User: A methionine sits on a helix in the middle of this site, on a DNA-binding response regulator of the OmpR family from Sphingomonadales. How does the nanobody meet it?

Target: MTFATSPARRSILIVEDEAMIAMMLEEFLETLGHQVRGVAATLTEARDRVRDGGFDLAILDCHLDGEEVWPIAEMLDRADIPFILSSGGAMDEVPAPFAGRPMLAKPYTIGTISDILAASGEK

Starting nanobody: EVQLVESGGGLVQPGRSLTLSCAASGFLLEEMISGWYRQAPGKQRELVAAINGGRPMYADSVKGRFTISRDNAKNSIYLQMNSLRPEDTALYYCAALDLVLDELYWGQGTQVTVSS

Modelled complex:
């Protein structure tokens, strides 16, 4: 146990269609002290989760089972909810409105996730 | 050629144990997220256990009963299944995910049947 100030606990929505990746992210986030509000594997599930709310950060996989994740990103922007993009490749095509968003490159480490969450928490 | 070959399935009575094995060729499992999925009749395929960088992860339904491990020297992963229940009956698939290539490789599956 440390006596240092604990980092702010986030409530995080994961939008990821690959169960193995989602499980890994959930374990890393919980190890870092965050709550995973839910996992959405489809565009429909993600849309429902954003409408329901109850989270303060989202992680969006750019490749969502052959669907484009960008409608979810637009919903999050309209709701003023920050999000992190997740990419399996360095040069995934990100539309210009979202080109400057934080990007988590696969493969993840607990360290890279911790670092990007700290940076994204400032928004 | 990339291959994943499962073995160790069979028919067992409830409460008994089985060990599944999966040997990989054509790539190194230690460079992947790898694990086990299962599909029961009439149900969707579900992730059972995965291992990434030596860290195991489990579905809630199997925590405390199943153990995944990896042997890098044999380029293999294993699933030790203890306290088997009829609801564990399924076709079990070995899978490996290459995050860089965004490719998921599958084995052919090995049947586990738990019946009294």
């Amino acid at each position: 146990m440390t006596f240092a100030t604990s980092p702010a606990r986030r409530s995080i929505l994961i939008v990821e269609d690959e169960a193995m990746i989602a499980m890994m992210l959930e374990e890393f986030l919980e190890t870092l002290g965050h709550q995973v509000r839910g996992v959405a594997a489809t565009l429909t599930e993600a849309r429902d989760r954003v409408r329901d709310g109850g989270f303060d950060l989202a992680i969006l996989d750019c490749h969502l089972d052959g669907e484009e994740v960008w409608p979810i990103a637009e919903m999050l922007d309209r709701a003023d909810i920050p999000f992190i993009l997740s990419s399996g490749g360095a040069m995934d095509e990100v539309p210009a409105p979202f080109a400057g968003r934080p990007m988590l490159a696969k493969p993840y480490t607990i360290g890279t996730i911790s670092d990007i969450l700290a940076a994204s928490g400032e928004k | 050629e990339v291959q994943l070959v499962e073995s160790g399935g069979g028919l067992v009575q409830p409460g008994r144990s089985l060990t599944l094995s999966c040997a990989a060729s054509g790539f190194l499992l230690e460079e992947m997220i790898s694990g086990w999925y299962r599909q029961a009749p009439g149900k969707q395929r579900e992730l059972v256990a995965a291992i990434n960088g030596g860290r195991p992860m489990y579905a809630d339904s199997v925590k405390g009963r199943f153990t995944i491990s990896r042997d890098n020297a044999k380029n293999s992963i294993y699933l030790q299944m203890n306290s088997l229940r009829p609801e564990d009956t399924a076709l079990y698939y070995c899978a490996a995910l290459d995050l860089v290539l965004d490719e998921l490789y599958w084995g052919q599956g090995t049947q586990v049947t738990v019946s009294s």

Reply: That is target Met20, numbering each chain sequentially. The binder surrounds it with Ile33 in CDR1, framework Tyr37 and Leu47, and Leu97 in CDR3. In CDR2, Met57 lies across target Met23, Met24 and Glu27, while Arg55 forms a salt bridge with that glutamate. All structures and binding changes here are computed, not measured in a lab.

User: What does p.Ser34Thr/p.Asn52Thr/p.Ala95Leu do to the binder?

Reply: This mutant is predicted to bind far worse. Originally, Ser34 and Ala95 graze target Met20, and Asn52 grazes target Met24 and Phe28. Extra bulk may crowd Met20, but with no reliable pose, that is only an inference.

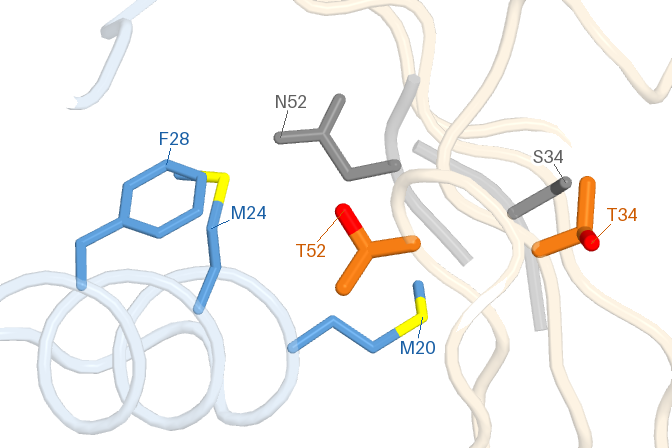
The swaps p.Asn52Thr/p.Ser34Thr by target Met20, Met24 and Phe28, with old side chains gray, new ones orange and target residues blue. In every panel, a dashed line is a polar contact in that particular model; the description keeps to bonds found in a majority of the models.

User: And p.Ile33Val/p.Leu99Gln?

Reply: The pair is predicted to boost binding and becomes the working design. Val33 keeps target Met20 but releases Met24. In CDR3, Leu99 lay against target Ile21 and Pro107; Gln99 meets Met24 and Pro107 and hydrogen-bonds to the Tyr108 backbone, which leucine's side chain cannot do. Binder Asp102 also gains a salt bridge to target Lys106, and binder Leu104 reaches target Glu18. The new polar bonds plausibly help.

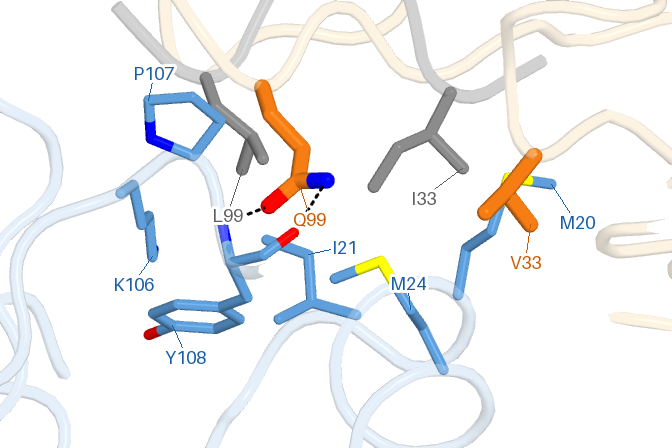
The swaps p.Leu99Gln/p.Ile33Val by target Met20, Met24, Pro107 and Tyr108.

User: What about p.Val33Lys/p.Ser34Tyr/p.Leu104Trp?

Reply: Binding is far less likely, by the model, and no dependable pose emerges. Val33 and Leu104 both rested on target Met20, a greasy spot that may reject lysine's charge or two bulky rings.

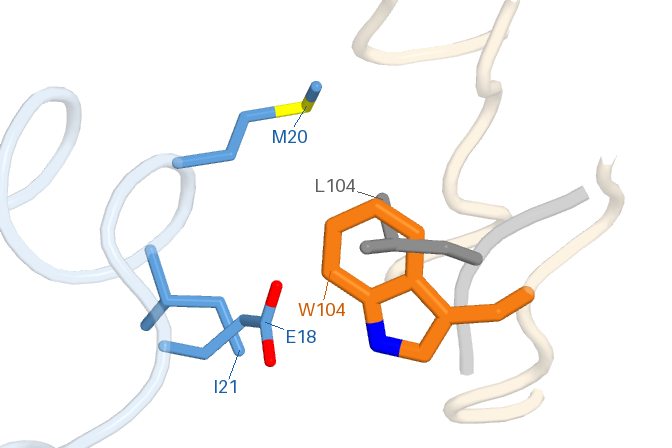
The swap p.Leu104Trp near target Glu18, Met20 and Ile21.

User: How does p.Arg55Val/p.Gln99Leu/p.Leu104Glu fare?

Reply: It is predicted to bind worse. Val55 loses arginine's contact with target Glu27, Leu99 gives up the backbone hydrogen bond, and Glu104 puts a negative charge beside target Glu18. The bridge to target Lys106 also goes. Any of these could contribute.

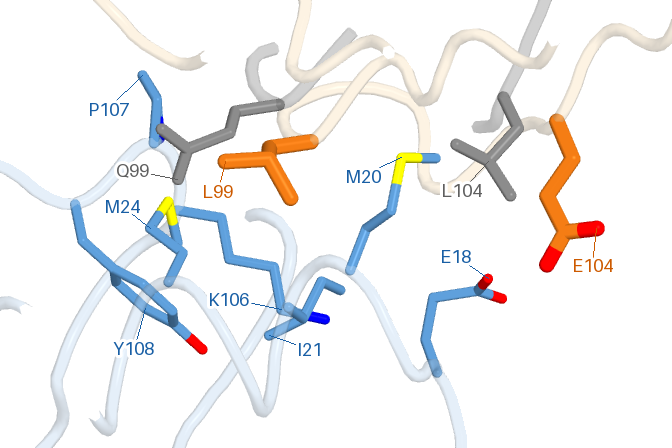
The swaps p.Gln99Leu/p.Leu104Glu with target Glu18, Pro107 and Tyr108.

User: And p.Ala95Asn/p.Asp102His/p.Leu104Asn, all in CDR3?

Reply: Predicted binding is about unchanged, so the working design stays. Asn95 sits more closely against target Met20, His102 touches target Lys106 without the salt bridge, and Asn104 only skims target Glu18, which loses its hydrogen bond to binder Tyr37. The added packing may offset the losses.

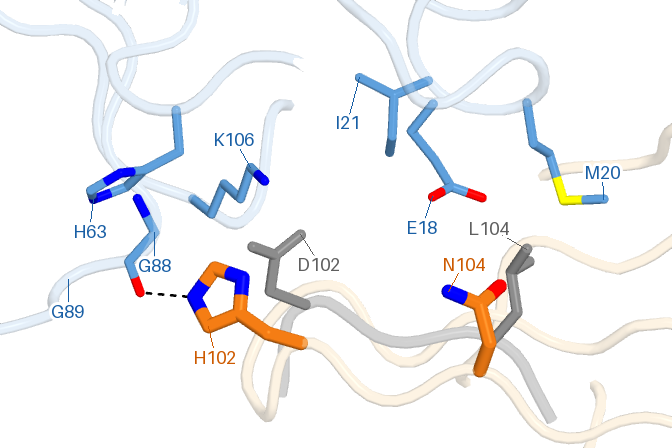
The swaps p.Asp102His/p.Leu104Asn near target Glu18, Met20 and Lys106.

User: What of p.Arg55Asn/p.Met57Leu?

Reply: These swaps are predicted to diminish binding. Asn55 hydrogen-bonds to target Glu27, but Leu57 loses methionine's contact with that residue, keeping only Met23. Binder Leu47 and Val100 also slip off target Met23 and Pro107, respectively. The new bond apparently cannot repay the lost packing.

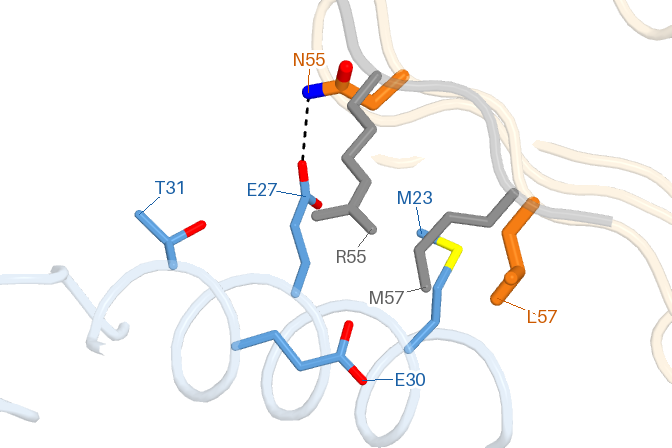
The swaps p.Arg55Asn/p.Met57Leu beside target Met23 and Glu27.

User: And p.Leu97Ile/p.Asp102Thr?

Reply: The mutant is less likely to bind, by the model. Ile97 adds target Met20 to its Ile21 contact, but Thr102 trades the salt bridge for simple contact with target Lys106 and Pro107. Binder Gln99 loses its packing and backbone bond, suggesting that CDR3 sits less favorably.

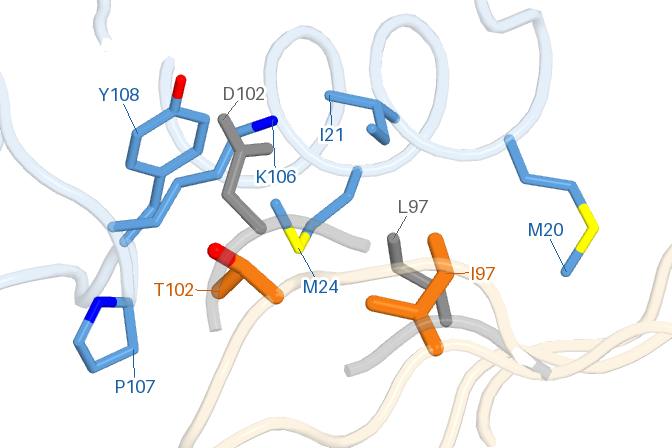
The swaps p.Asp102Thr/p.Leu97Ile by target Ile21, Lys106 and Pro107, with the old binder overlaid on the new pose.

User: What happens with p.Ala50Ser/p.Met57Val/p.Asp102Ala?

Reply: Predicted binding falls sharply, leaving no trustworthy pose. Ala50 touched target Met20, Met57 spanned target Met23 and Glu27, and Asp102 paired with target Lys106. Added polarity, shorter reach and lost charge are all possible causes.

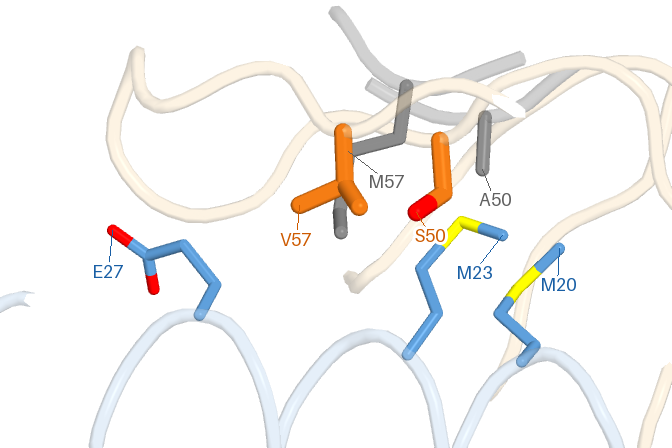
The swaps p.Met57Val/p.Ala50Ser with target Met20, Met23 and Glu27.

User: And p.Asn52Met/p.Arg55Ile?

Reply: This mutant is predicted to bind better and is the new working design. Met52 settles onto target Met24, which asparagine only brushed, and Ile55 reaches target Phe28 while keeping Glu27. Binder Gln99 gains target Ile21, though binder Leu104 eases off target Glu18. Nonpolar side chains in CDR2 seem to suit this hydrophobic stretch of helix.

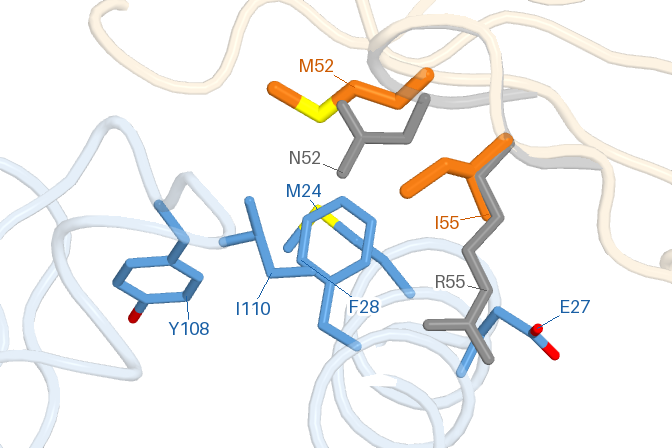
The swaps p.Arg55Ile/p.Asn52Met by target Met24, Glu27 and Phe28, with the old binder overlaid on the new pose.

User: How about p.Val33Lys/p.Met57Ile/p.Leu97Tyr?

Reply: It is far less likely to bind, by the model, and cannot be placed reliably. The replaced residues covered target Met20, Ile21, Met23 and Met24. Burying binder Lys33 is again a suspect, though that swap never appears alone.

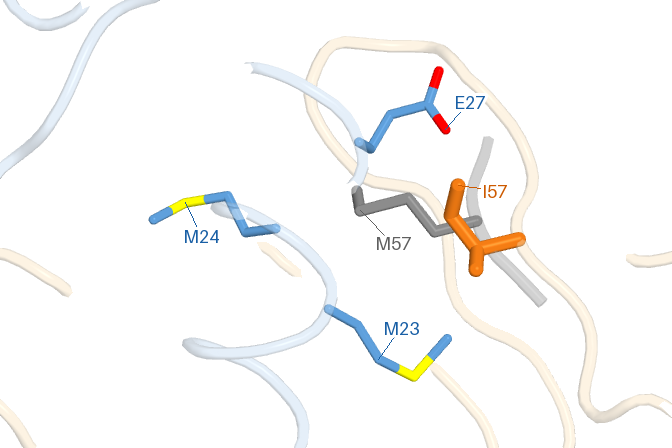
The swap p.Met57Ile beside target Met23, Met24 and Glu27.

User: And p.Met57Arg/p.Gln99Lys/p.Leu104Ile?

Reply: The set is predicted to diminish binding greatly. Arg57 forms a salt bridge with target Glu30 but leaves Met24 and Glu27. Lys99 merely skims target Pro107 and Tyr108, without the backbone bond, and binder Val100 loses Pro107. Neither the new bridge nor Ile104's closer contact with target Met20 appears to compensate.

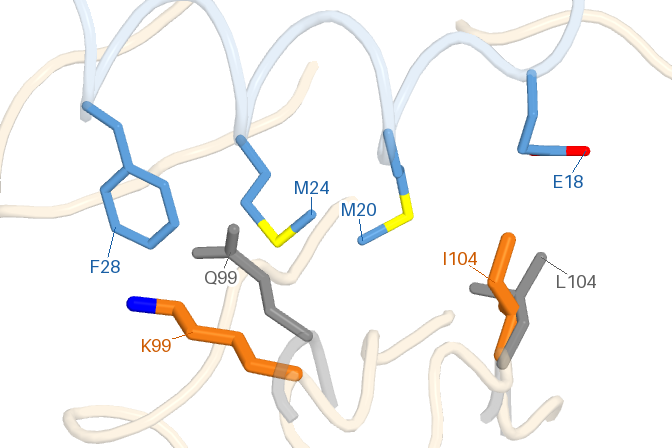
The swaps p.Gln99Lys/p.Leu104Ile by target Glu18, Met20 and Met24, with the old binder overlaid on the new pose.

User: What does p.Pro56Tyr/p.Asp102Glu do?

Reply: It is predicted to bind worse. Tyr56, like proline, hardly reaches target Glu27, and binder Leu97 gains target Glu18. Glu102 keeps the bridge to target Lys106, but its longer side chain approaches target Asp61. Charge repulsion may be the cost, or the loss of proline's rigidity in CDR2.

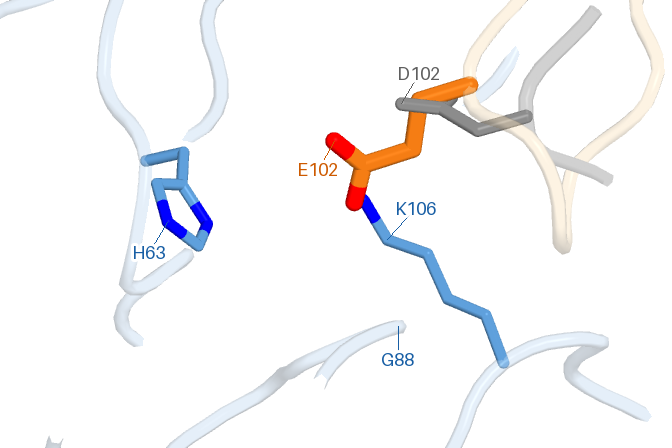
The swap p.Asp102Glu near target His63, Gly88 and Lys106.

User: And p.Ser34Asn/p.Gly35Ile/p.Ile55Val?

Reply: Predicted binding is far worse, with no credible pose. Ser34 and Gly35 lay just within reach of target Met20, and Ile55 covered target Glu27 and Phe28. Isoleucine may not fit where glycine was, but the contacts cannot settle that.

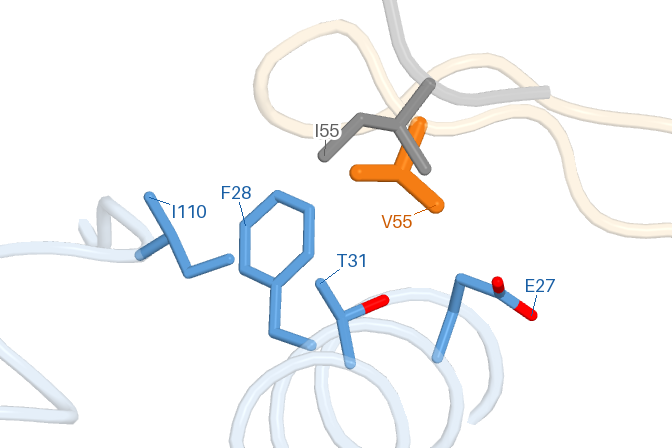
The swap p.Ile55Val by target Glu27 and Phe28, with the mutant overlaid on the earlier design's pose.

User: What about p.Asp102Thr/p.Leu104Ile?

Reply: Binding is less likely, by the model. Ile104 moves against target Glu18, but Thr102 has no lasting contact, and binder Gln99 leaves target Ile21. Losing the bridge to target Lys106 may matter, although the His102 mutant tolerates that loss.

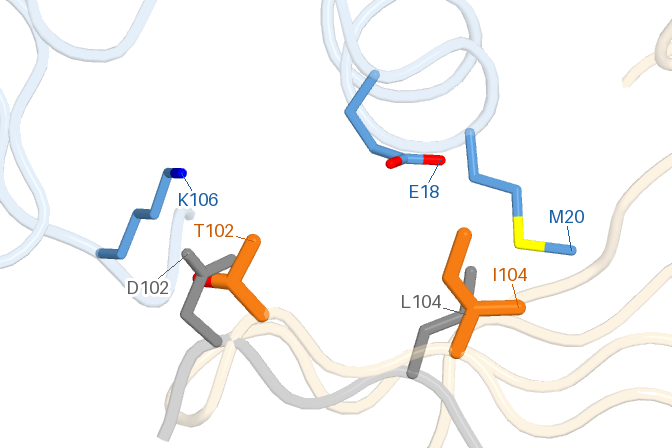
The swaps p.Leu104Ile/p.Asp102Thr with target Glu18, Met20 and Lys106.

User: And p.Val33Leu/p.Met52Tyr/p.Ile55Arg?

Reply: Together they are predicted to boost binding, and all carry into the working design. Leu33 extends beyond target Met20 to Ile21 and Met24. Tyr52 keeps target Met24, adds Phe28 and hydrogen-bonds to the Tyr108 backbone, while Arg55 keeps Phe28 but not Glu27. Nearby, binder Ala50 gains target Met20, Leu97 shifts from target Met20 to Glu18, and Gln99 releases target Ile21. Tyrosine's ring and hydroxyl plausibly suit a greasy patch bordered by exposed backbone, though no swap is isolated.

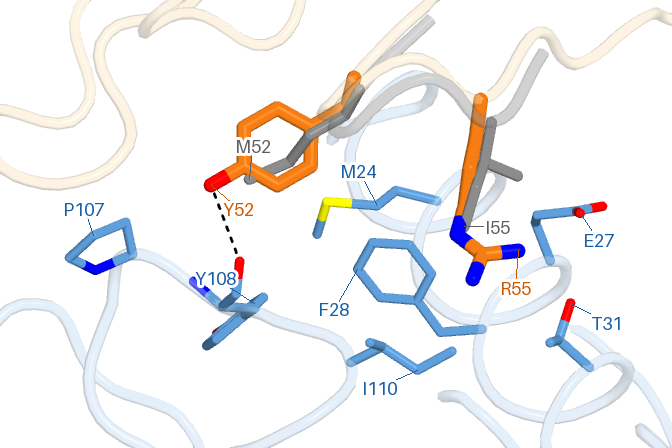
The swaps p.Met52Tyr/p.Ile55Arg among target Met24, Glu27, Phe28 and Tyr108.

User: How does p.Tyr58Val/p.Val100Glu fare?

Reply: It is predicted to bind about as well, so neither swap is kept. Binder position 58 still only brushes target Met23, and Glu100 leans on target Pro107 as valine did, suggesting some tolerance at both positions.

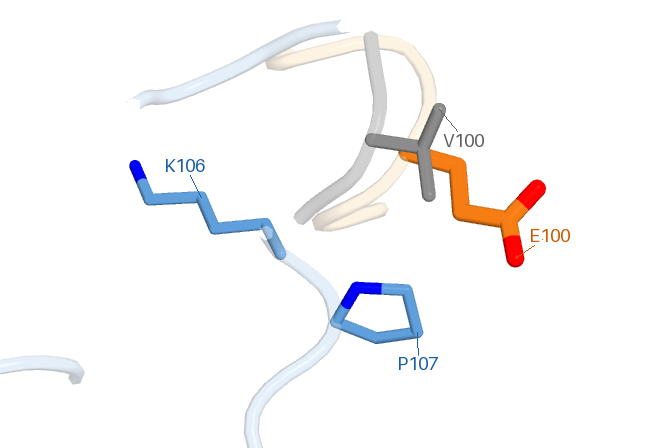
The swap p.Val100Glu beside target Lys106 and Pro107.

User: Which design ranks highest overall?

Reply: The one carrying p.Ile33Leu/p.Asn52Tyr/p.Leu99Gln relative to the start. It is predicted to bind far better than the starting nanobody, with a confidently modelled interface.

Its sequence: EVQLVESGGGLVQPGRSLTLSCAASGFLLEEMLSGWYRQAPGKQRELVAAIYGGRPMYADSVKGRFTISRDNAKNSIYLQMNSLRPEDTALYYCAALDQVLDELYWGQGTQVTVSS

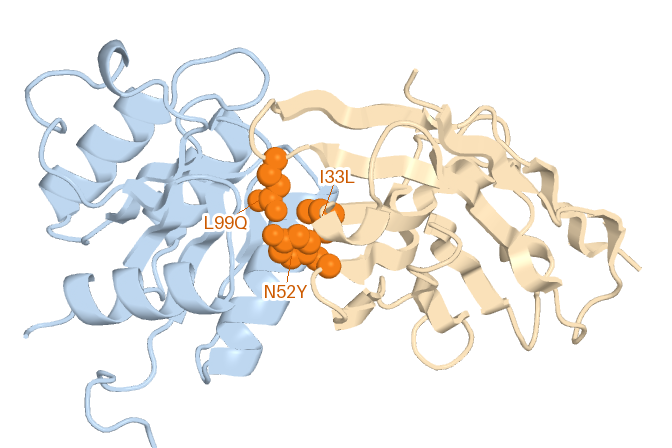
The whole final complex, target pale blue and binder pale orange, with side chains that differ from the start as orange spheres.

User: So what does this target want from a binder?

Reply: The predictions favor hydrophobic cover over target Met20, Ile21, Met23, Met24 and Phe28, supplied by binder Leu33, Tyr37, Leu47, Ala50, Tyr52, Leu97 and a long, flexible Met57. They also favor hydrogen bonds at the rim: binder Tyr52 and Gln99 to the target's Tyr108 backbone, and Tyr37 to target Glu18. Binder position 55 accepts arginine or isoleucine against target Phe28. Aspartate looks safest at binder 102, although its salt bridge is not among the final design's main contacts.

They disfavor lysine at binder 33, larger residues at 34 and 35, replacing Met57 or Gln99, and acidic side chains close to target Glu18 or Asp61. Because every mutant combines swaps, each of these preferences remains an inference.